# Editing a minibinder against KWG Leptospira from Moraxella

The starting design is a helical minibinder of 66 residues that rests against strands and loops near the C-terminal end of its target, KWG Leptospira from Moraxella. The target sequence may be just one domain of that protein. All structures and binding effects described here come from computation, and none has been measured.

Target sequence: MAGVKQNGKWGFIEKTGKVAISFQYDYAERFSDGLAGVEQNDKNGFVDKTGKVIIPIQYDYAEKFLDGLAKVKQNGKYGFVDKAGKAVIPIQYNHVWDFVMDKAIVELNGEIFYIDKTGKRID

Starting binder sequence: MDLMERTYKMIQKGEGSEALAKLLLYQMFKIIGENPSEEEIDEIVKDPDAVREVYERWRKEMERRN

Folding the sequences together gives this model.
């Protein structure tokens, strides 16, 4: 399945050339972990391979899914959502880095620490 | 000042845990493009001069990308 742009809008086509997801988005990323990031009117969300909106198009920023989590931003704060759209890591951090060794360095109100993929502070 | 620089300075002042310092090293090596062993990380984390060397390499790589 490939992302294709036509008349300024993105959709997705199958290998056969059949349109799987109609040309309707301002931007679309490749599928990762079965979901693709899409952008409409400067908001970001995710669709599945059938074109169903799984994660509402409402975030100011979103990165692709990696290992079942996607970094999102809303109102100047960062968090991570799972593939069901649950903010497993609440959208509250001033800054976050990517997960490495299943941990991420974060900053909350000037304090620097690290969390696991469930959002639990470890140190 | 970005989060990685602030974290590095915190570690070099003797603040934060060894686990946080190791995580910082893993993050920096990811940007540098290396995959050190756990044993290598264990040796570097105990030597502030070695940590500084890695930080300087990371900073140079970040500046090259900017």
């Amino acid at each position: 399945m490939a992302g294709v742009k036509q008349n300024g809008k993105w959709g997705f086509i199958e290998k056969t050339g059949k349109v799987a997801i109609s040309f309707q988005y301002d931007y679309a990323e490749r599928f990762s972990d079965g979901l693709a990031g899409v952008e409409q009117n400067d908001k970001n969300g995710f669709v599945d391979k059938t074109g169903k909106v799984i994660i509402p198009i409402q975030y100011d920023y979103a990165e692709k899914f990696l290992d079942g989590l996607a970094k999102v931003k809303q109102n100047g704060k960062y968090g991570f959502v799972d593939k069901a759209g649950k903010a497993v890591i609440p959208i509250q951090y001033n800054h976050v880095w990517d997960f490495v060794m299943d941990k991420a360095i974060v900053e909350l109100n000037g304090e620097i620490f690290y969390i696991d993929k469930t959002g639990k502070r470890i140190d | 000042m970005d989060l990685m620089e602030r974290t590095y300075k915190m570690i070099q002042k003797g603040e934060g845990s060894e686990a946080l310092a190791k995580l910082l090293l893993y993050q920096m090596f990811k940007i540098i493009g290396e995959n050190p062993s756990e044993e290598e990380i264990d040796e570097i984390v105990k030597d502030p001069d070695a940590v500084r060397e890695v930080y300087e390499r990371w900073r140079k790589e970040m500046e090259r990308r900017n």

On the binder's first helix, Leu3 lies against the target's His95, Val96, Trp97, Ile105, Val106 and Ile112. Nearby, binder Met4 touches target Trp97, Thr7 touches target Ile112, and Arg6 forms a salt bridge with target Glu107.

Along the second helix, binder Ala19, Leu20, Leu23 and Leu24 together cover the target's Lys103, Ile105 and Tyr114. Binder Tyr26, Gln27 and Lys30 face the target loop carrying Val100 and Met101, with Gln27 hydrogen bonding to the backbone of target Asp98. Binder Ile31, also on this helix, and Trp58, on the fourth, both meet target Trp97.

Each variant is built on, and compared with, the best design so far, called the incumbent. Edits always refer to binder residues.

## I31V

I31V is predicted to leave binding about the same, so the incumbent stays. Valine is one carbon smaller than isoleucine and no longer keeps steady contact with target Trp97, while binder Gln27 gains a hydrogen bond to that tryptophan. Either the new bond offsets the loss or the original contact contributes little.

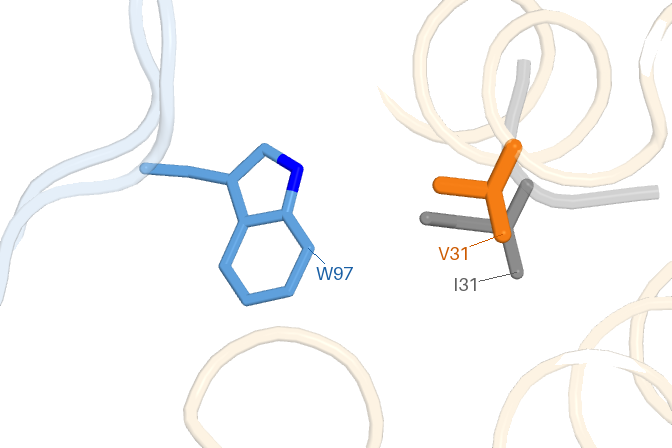
I31V beside target Trp97, with the old side chain in gray, the new one in orange and the target in blue. Here and below, any dashes link polar atoms that lie close in one sampled model; a bond that most other predictions lack is treated as absent in the text.

## L20W

L20W is predicted to weaken binding and is set aside. On the second helix, Leu20 fits against target Ile105 and Tyr114, but the tryptophan variant has no reliable pose. Both side chains are hydrophobic, which suggests that the broad, rigid indole has the wrong shape for this spot.

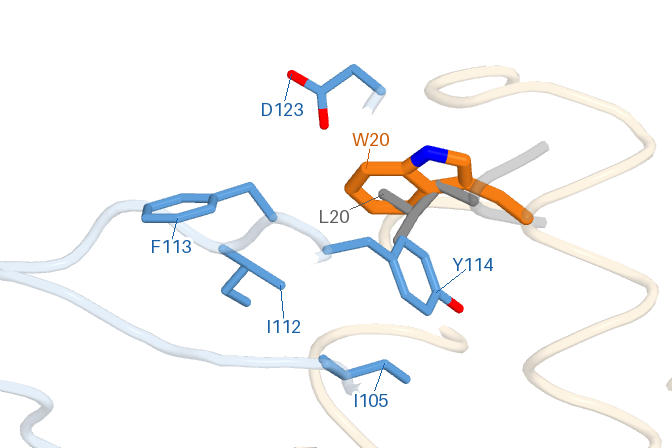
L20W with target Ile105, Ile112, Phe113 and Tyr114.

## L3K

With L3K, predicted binding weakens sharply, and the edit is dropped. Leu3 nestles among the target's strand residues and Trp97, in a largely nonpolar patch. The variant cannot be placed with confidence, but a likely cost is stripping water from a charged group to fit it among those side chains.

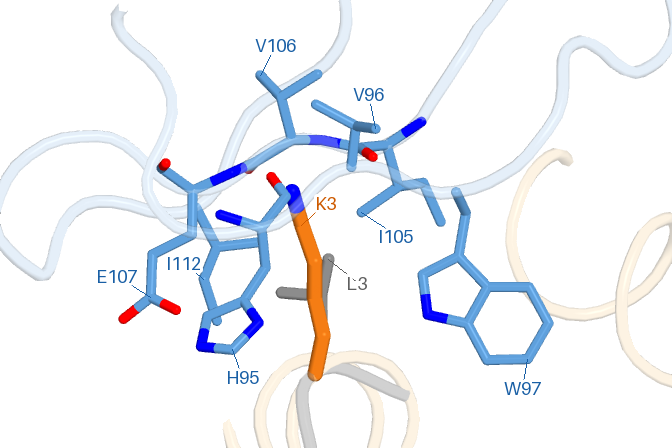
L3K laid onto the incumbent's pose, with target His95, Val96, Trp97, Ile105, Val106 and Ile112.

## M4L

Binding is predicted to weaken with M4L, so methionine stays. Met4 reaches from the first helix to target Trp97, whereas the leucine variant's position is uncertain. Methionine's flexible, unbranched chain and polarizable sulfur suit aromatic rings, and a shorter, branched side chain may not reproduce that fit.

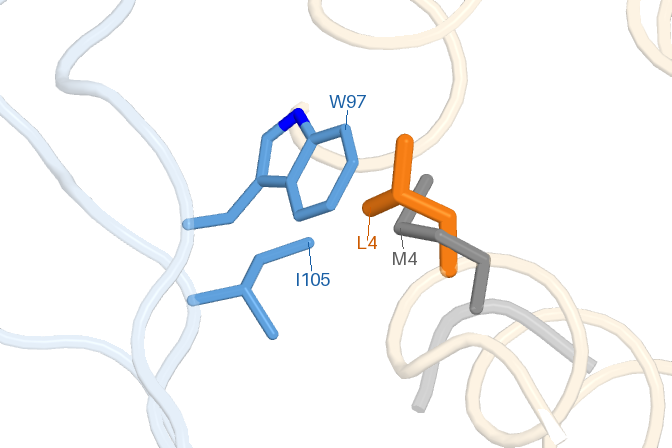
M4L near target Trp97 and Ile105.

## I31S

I31S makes no real difference to predicted binding and is not kept. Where isoleucine leans on target Trp97, the small, polar serine only grazes it. Taken with the valine result, this suggests that hydrophobic contact from position 31 adds little.

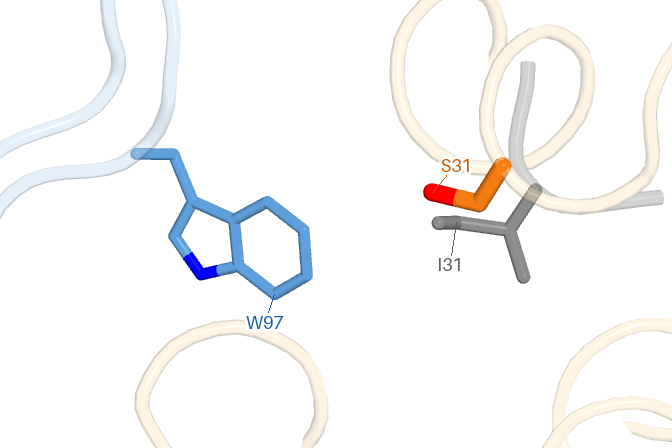
I31S next to target Trp97.

## W58F

W58F is predicted to strengthen binding, and this variant becomes the incumbent. Both the old tryptophan and the new phenylalanine on the fourth helix rest against target Trp97, so the contacts alone do not explain the gain. The smaller ring may settle more easily between the binder's helices and the target while preserving an aromatic contact.

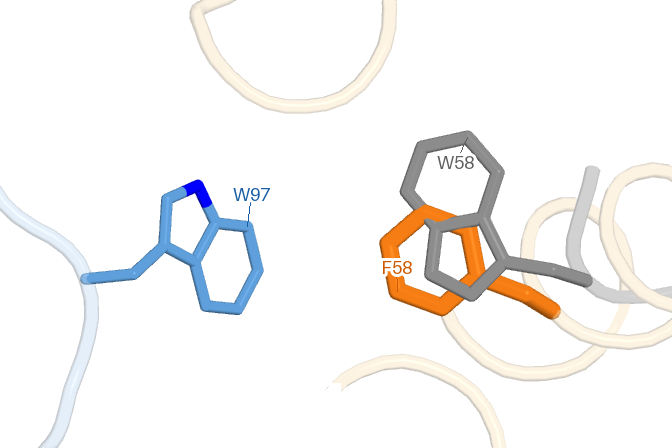
W58F with target Trp97.

## K30E

K30E is predicted to weaken binding greatly, leaving the W58F design in place. Lys30, on the second helix, lies against target Val100, a contact that lysine's long hydrocarbon stem can supply. The glutamate variant yields no dependable pose. Its stem is shorter, and its negative charge may be unwelcome near target Asp98.

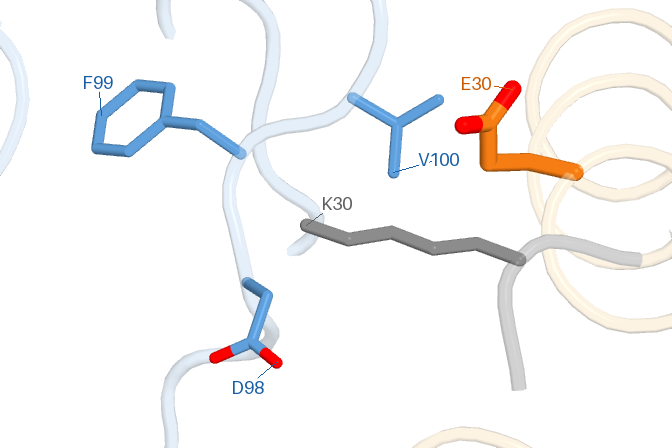
K30E by target Asp98, Phe99 and Val100.

## Y26R

The prediction for Y26R is much weaker binding, and tyrosine is retained. Tyr26 covers Val100 and Met101 in the target loop; with arginine, the binding arrangement is unresolved. A flexible, charged side chain is probably a poor substitute for an aromatic face against these two nonpolar residues.

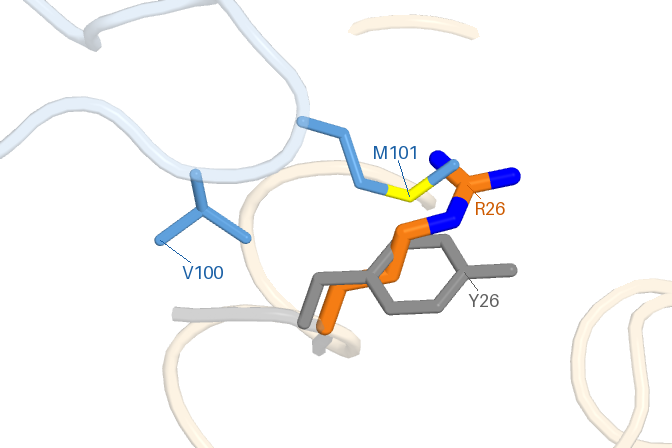
Y26R facing target Val100 and Met101.

## L24N

L24N is expected to weaken binding substantially and is discarded. Leu24 contacts Ile105 on a target strand, and the asparagine variant lacks a trustworthy pose. Asparagine is near leucine in size, but its amide needs hydrogen bond partners that an isoleucine side chain cannot offer. It is also less favorable in a helix.

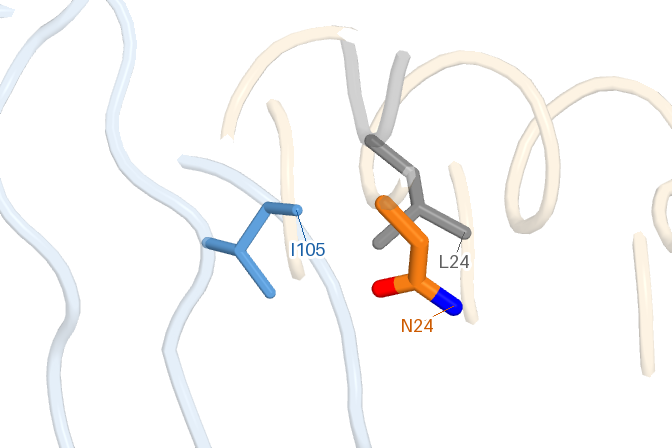
L24N laid onto the incumbent's pose, with target Ile105.

## K9E

Predicted binding is essentially unchanged by K9E, so the edit is not carried forward. Neither lysine nor glutamate at this first-helix position makes lasting contact with the target. The charge reversal is presumably tolerated because it lies outside the interface.

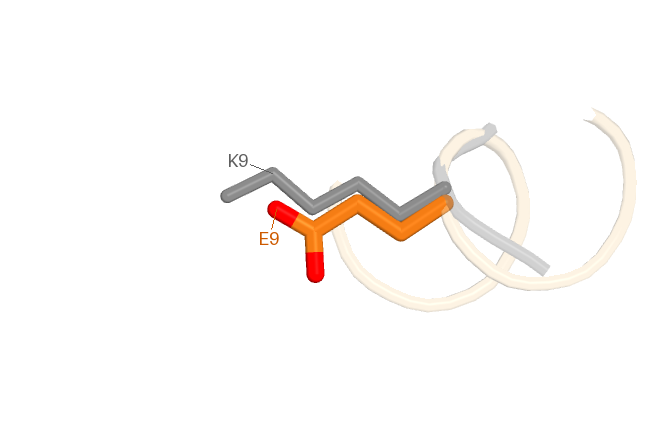
K9E, with no target residue close enough to be drawn.

## Q27W

Q27W is predicted to weaken binding severely, and the incumbent stands. Gln27 touches target Val100 and hydrogen bonds to the backbone of target Asp98. No convincing pose emerges with tryptophan, whose bulk may keep the second helix from approaching the target loop.

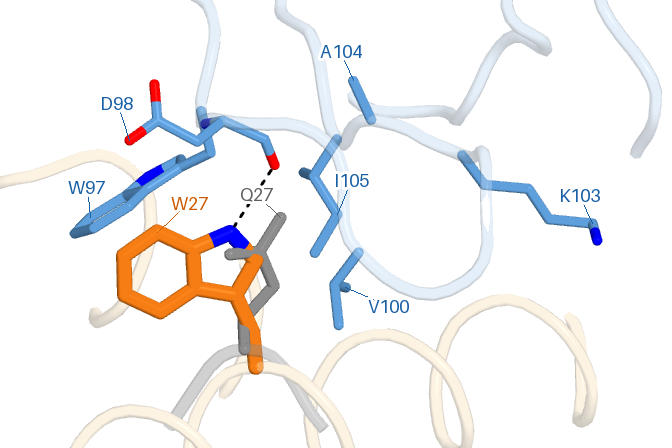
Q27W among target Trp97, Asp98, Val100, Lys103 and Ile105.

## L3E

For L3E, the predicted weakening is large, so leucine remains. Glutamate replaces the side chain that spans the patch around target Trp97, Ile105 and Ile112, and the resulting pose is unreliable. Since both charge signs fare badly here, the likely problem is the loss of a nonpolar side chain from a sheltered site.

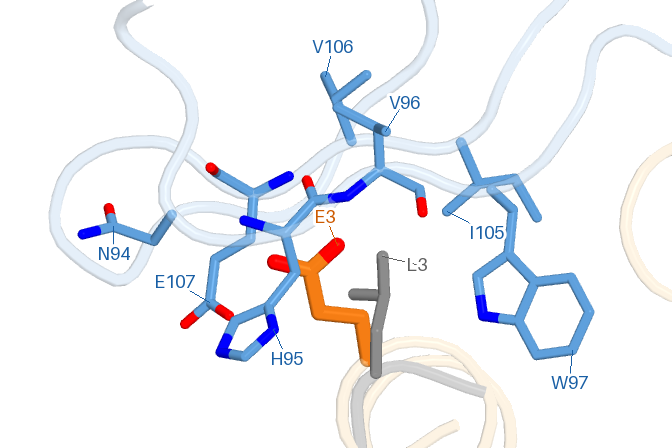
L3E laid onto the incumbent's pose, with target His95, Val96, Trp97, Ile105 and Glu107.

## M4V

M4V brings a steep drop in predicted binding and is not adopted. Methionine's contact with target Trp97 gives way to an uncertain arrangement. Valine is shorter still than leucine and less suited to helices. Both results fit the idea that position 4 needs reach and flexibility as well as hydrophobicity.

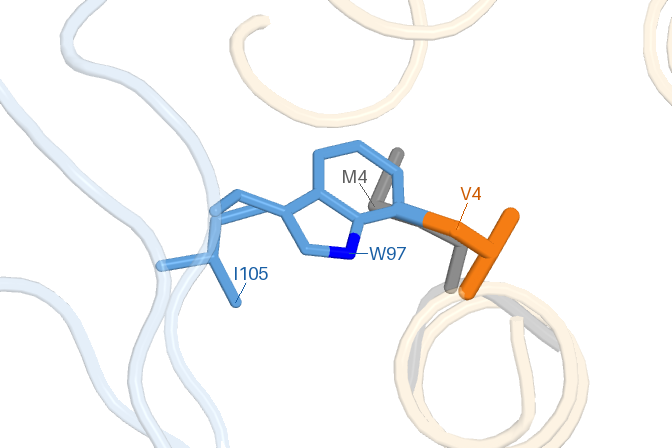
M4V alongside target Trp97 and Ile105.

## K30T

K30T is predicted to weaken binding, so lysine is kept. Threonine only brushes target Val100, which lysine contacts steadily. Other contacts also disappear: binder Leu3 and Ile31 lose target Trp97, and binder Tyr26 loses target Val100. As glutamate also fares poorly, lysine's length, and perhaps its charge, seems to help seat the binder against this loop.

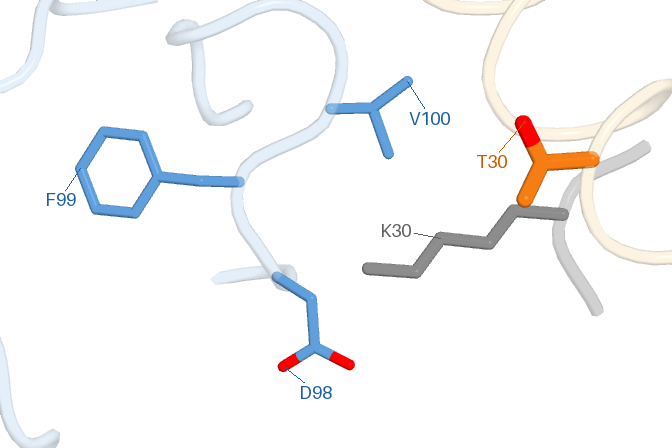
K30T with target Asp98, Phe99 and Val100.

## L20W with Phe58 present

Made on the W58F incumbent, L20W is predicted to weaken binding markedly and is again left out. Leucine's fit against target Ile105 and Tyr114 is replaced by no well-defined pose. The direction matches the earlier result, suggesting that the difficulty belongs to position 20 whichever ring occupies position 58.

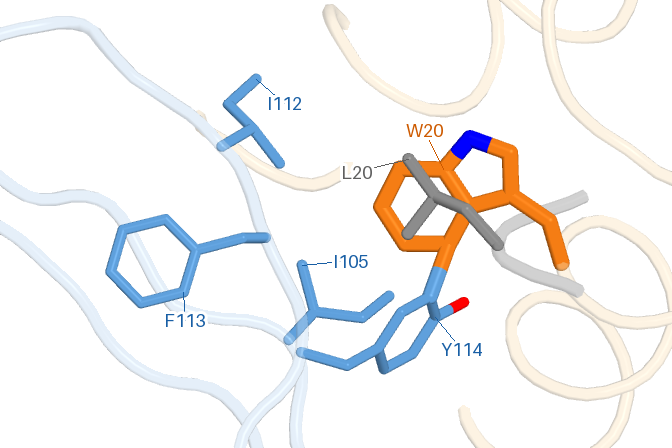
L20W near target Ile105, Ile112, Phe113 and Tyr114.

## M10S

Predicted binding becomes far weaker with M10S, and methionine stays. Met10, on the first helix, only skims target Ile112 in the incumbent, and the serine variant cannot be positioned confidently. So light a contact does not explain the size of the loss. Methionine may also support the packing of the binder's own helices, which a small polar residue would do poorly.

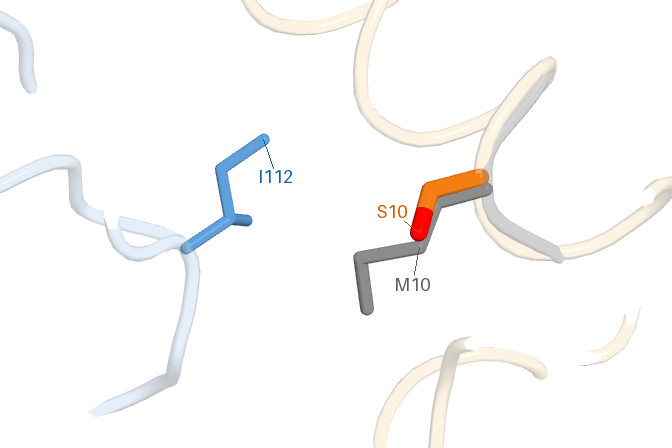
M10S beside target Ile112.

## Q27A

Q27A is predicted to strengthen binding greatly, and the design carrying both Q27A and W58F becomes the incumbent. Alanine gives up glutamine's hydrogen bond to the backbone of target Asp98 and only lightly touches target Trp97 and Val100. Binder Tyr26 also loses its contact with target Val100.

These losses do not account for the gain. One reading, consistent with the tryptophan result, is that space is tight here. Alanine takes little room, favors a helix and has no polar group to pull out of water, which together may outweigh a hydrogen bond.

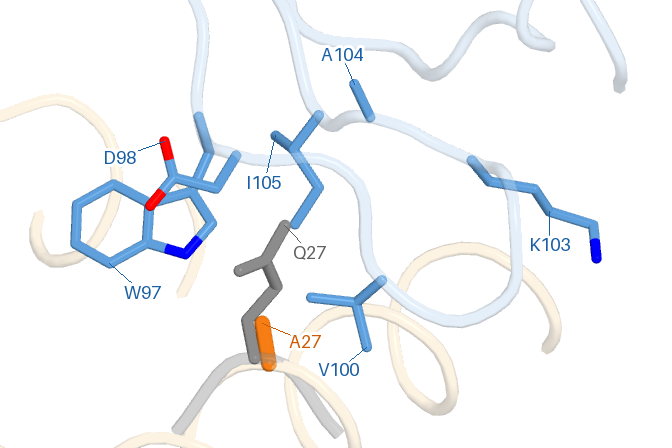
Q27A among target Trp97, Asp98, Val100, Lys103 and Ile105.

## L20I

L20I is predicted to weaken binding considerably against the new incumbent and is not kept. Leucine contacts target Ile105 and Tyr114, whereas isoleucine keeps Tyr114, loses Ile105 and meets Ile112 and Phe113. The two side chains are isomers, so shape is the likely cause: branching next to the backbone appears to redirect the packing away from target Ile105.

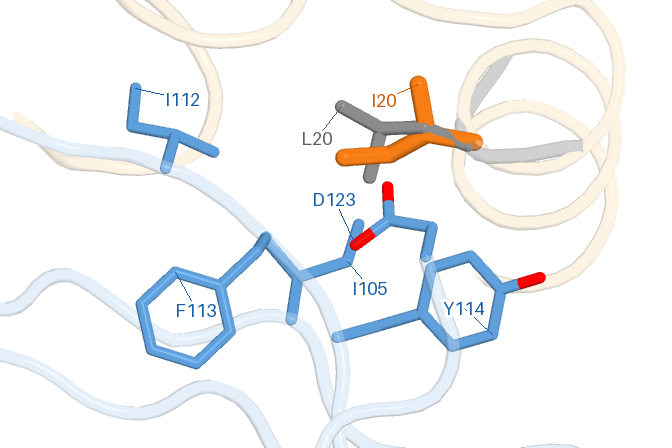
L20I with target Ile105, Ile112, Phe113 and Tyr114.

## L20V

A large loss of binding is predicted for L20V, and the incumbent holds. The variant gives no credible pose to compare with leucine's contacts to target Ile105 and Tyr114. Valine branches like isoleucine and has less reach. With larger, equal-sized and smaller hydrophobic replacements all faring worse, this site appears to select for leucine's particular shape.

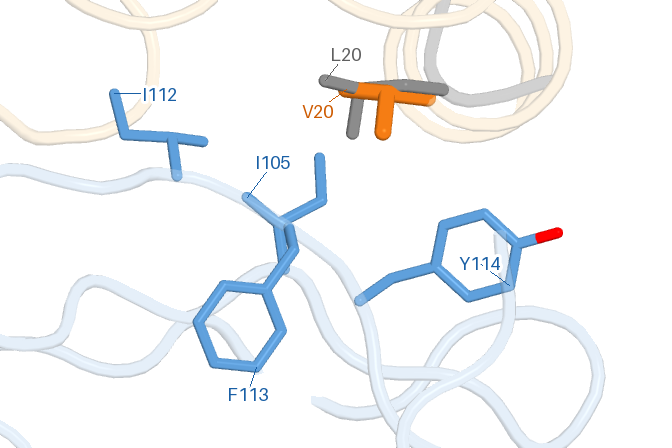
L20V by target Ile105, Ile112, Phe113 and Tyr114.

## The final design

The best design overall carries W58F and Q27A. It is predicted to bind far more strongly than the starting design, and its interface is modelled with confidence.

Final binder sequence: MDLMERTYKMIQKGEGSEALAKLLLYAMFKIIGENPSEEEIDEIVKDPDAVREVYERFRKEMERRN

Most of the original contacts persist. In addition, binder Thr7 now reaches target Ile105, Met10 sits firmly on target Ile112, Leu23 extends to target Val100, and Met62 joins Phe58 against target Trp97.

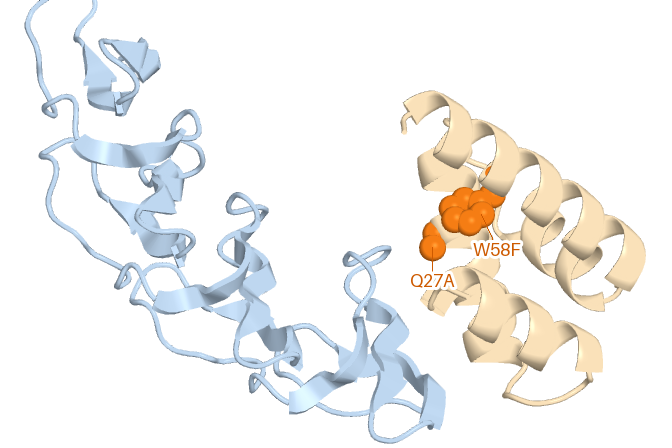
The whole final complex, with the target in pale blue, the binder in pale orange and the changed side chains, Ala27 and Phe58, as orange spheres.

## What this target wants from a binder

The predictions favor closely fitted nonpolar side chains over the target's Trp97, Ile105, Ile112 and Tyr114. On the binder, that means leucine at positions 3, 20 and 24, methionine at 4 and 10, and phenylalanine over tryptophan at 58. Against the target's Val100 and Met101, they favor the aromatic Tyr26 and the long Lys30, with a small alanine at 27.

Binder positions 9 and 31 tolerate the replacements tried. Binder Ala19, Leu23, Thr7 and the salt bridge from Arg6 to target Glu107 persist in the modelled interface, but their importance is untested.

The predictions argue against charge at binder positions 3 and 26, small polar residues at 10 and 24, shorter side chains at 4 and 30, and tryptophan at 20 or 27. Even conservative hydrophobic swaps are disfavored at 4 and 20, where the shape of the side chain seems to matter as well as its chemistry.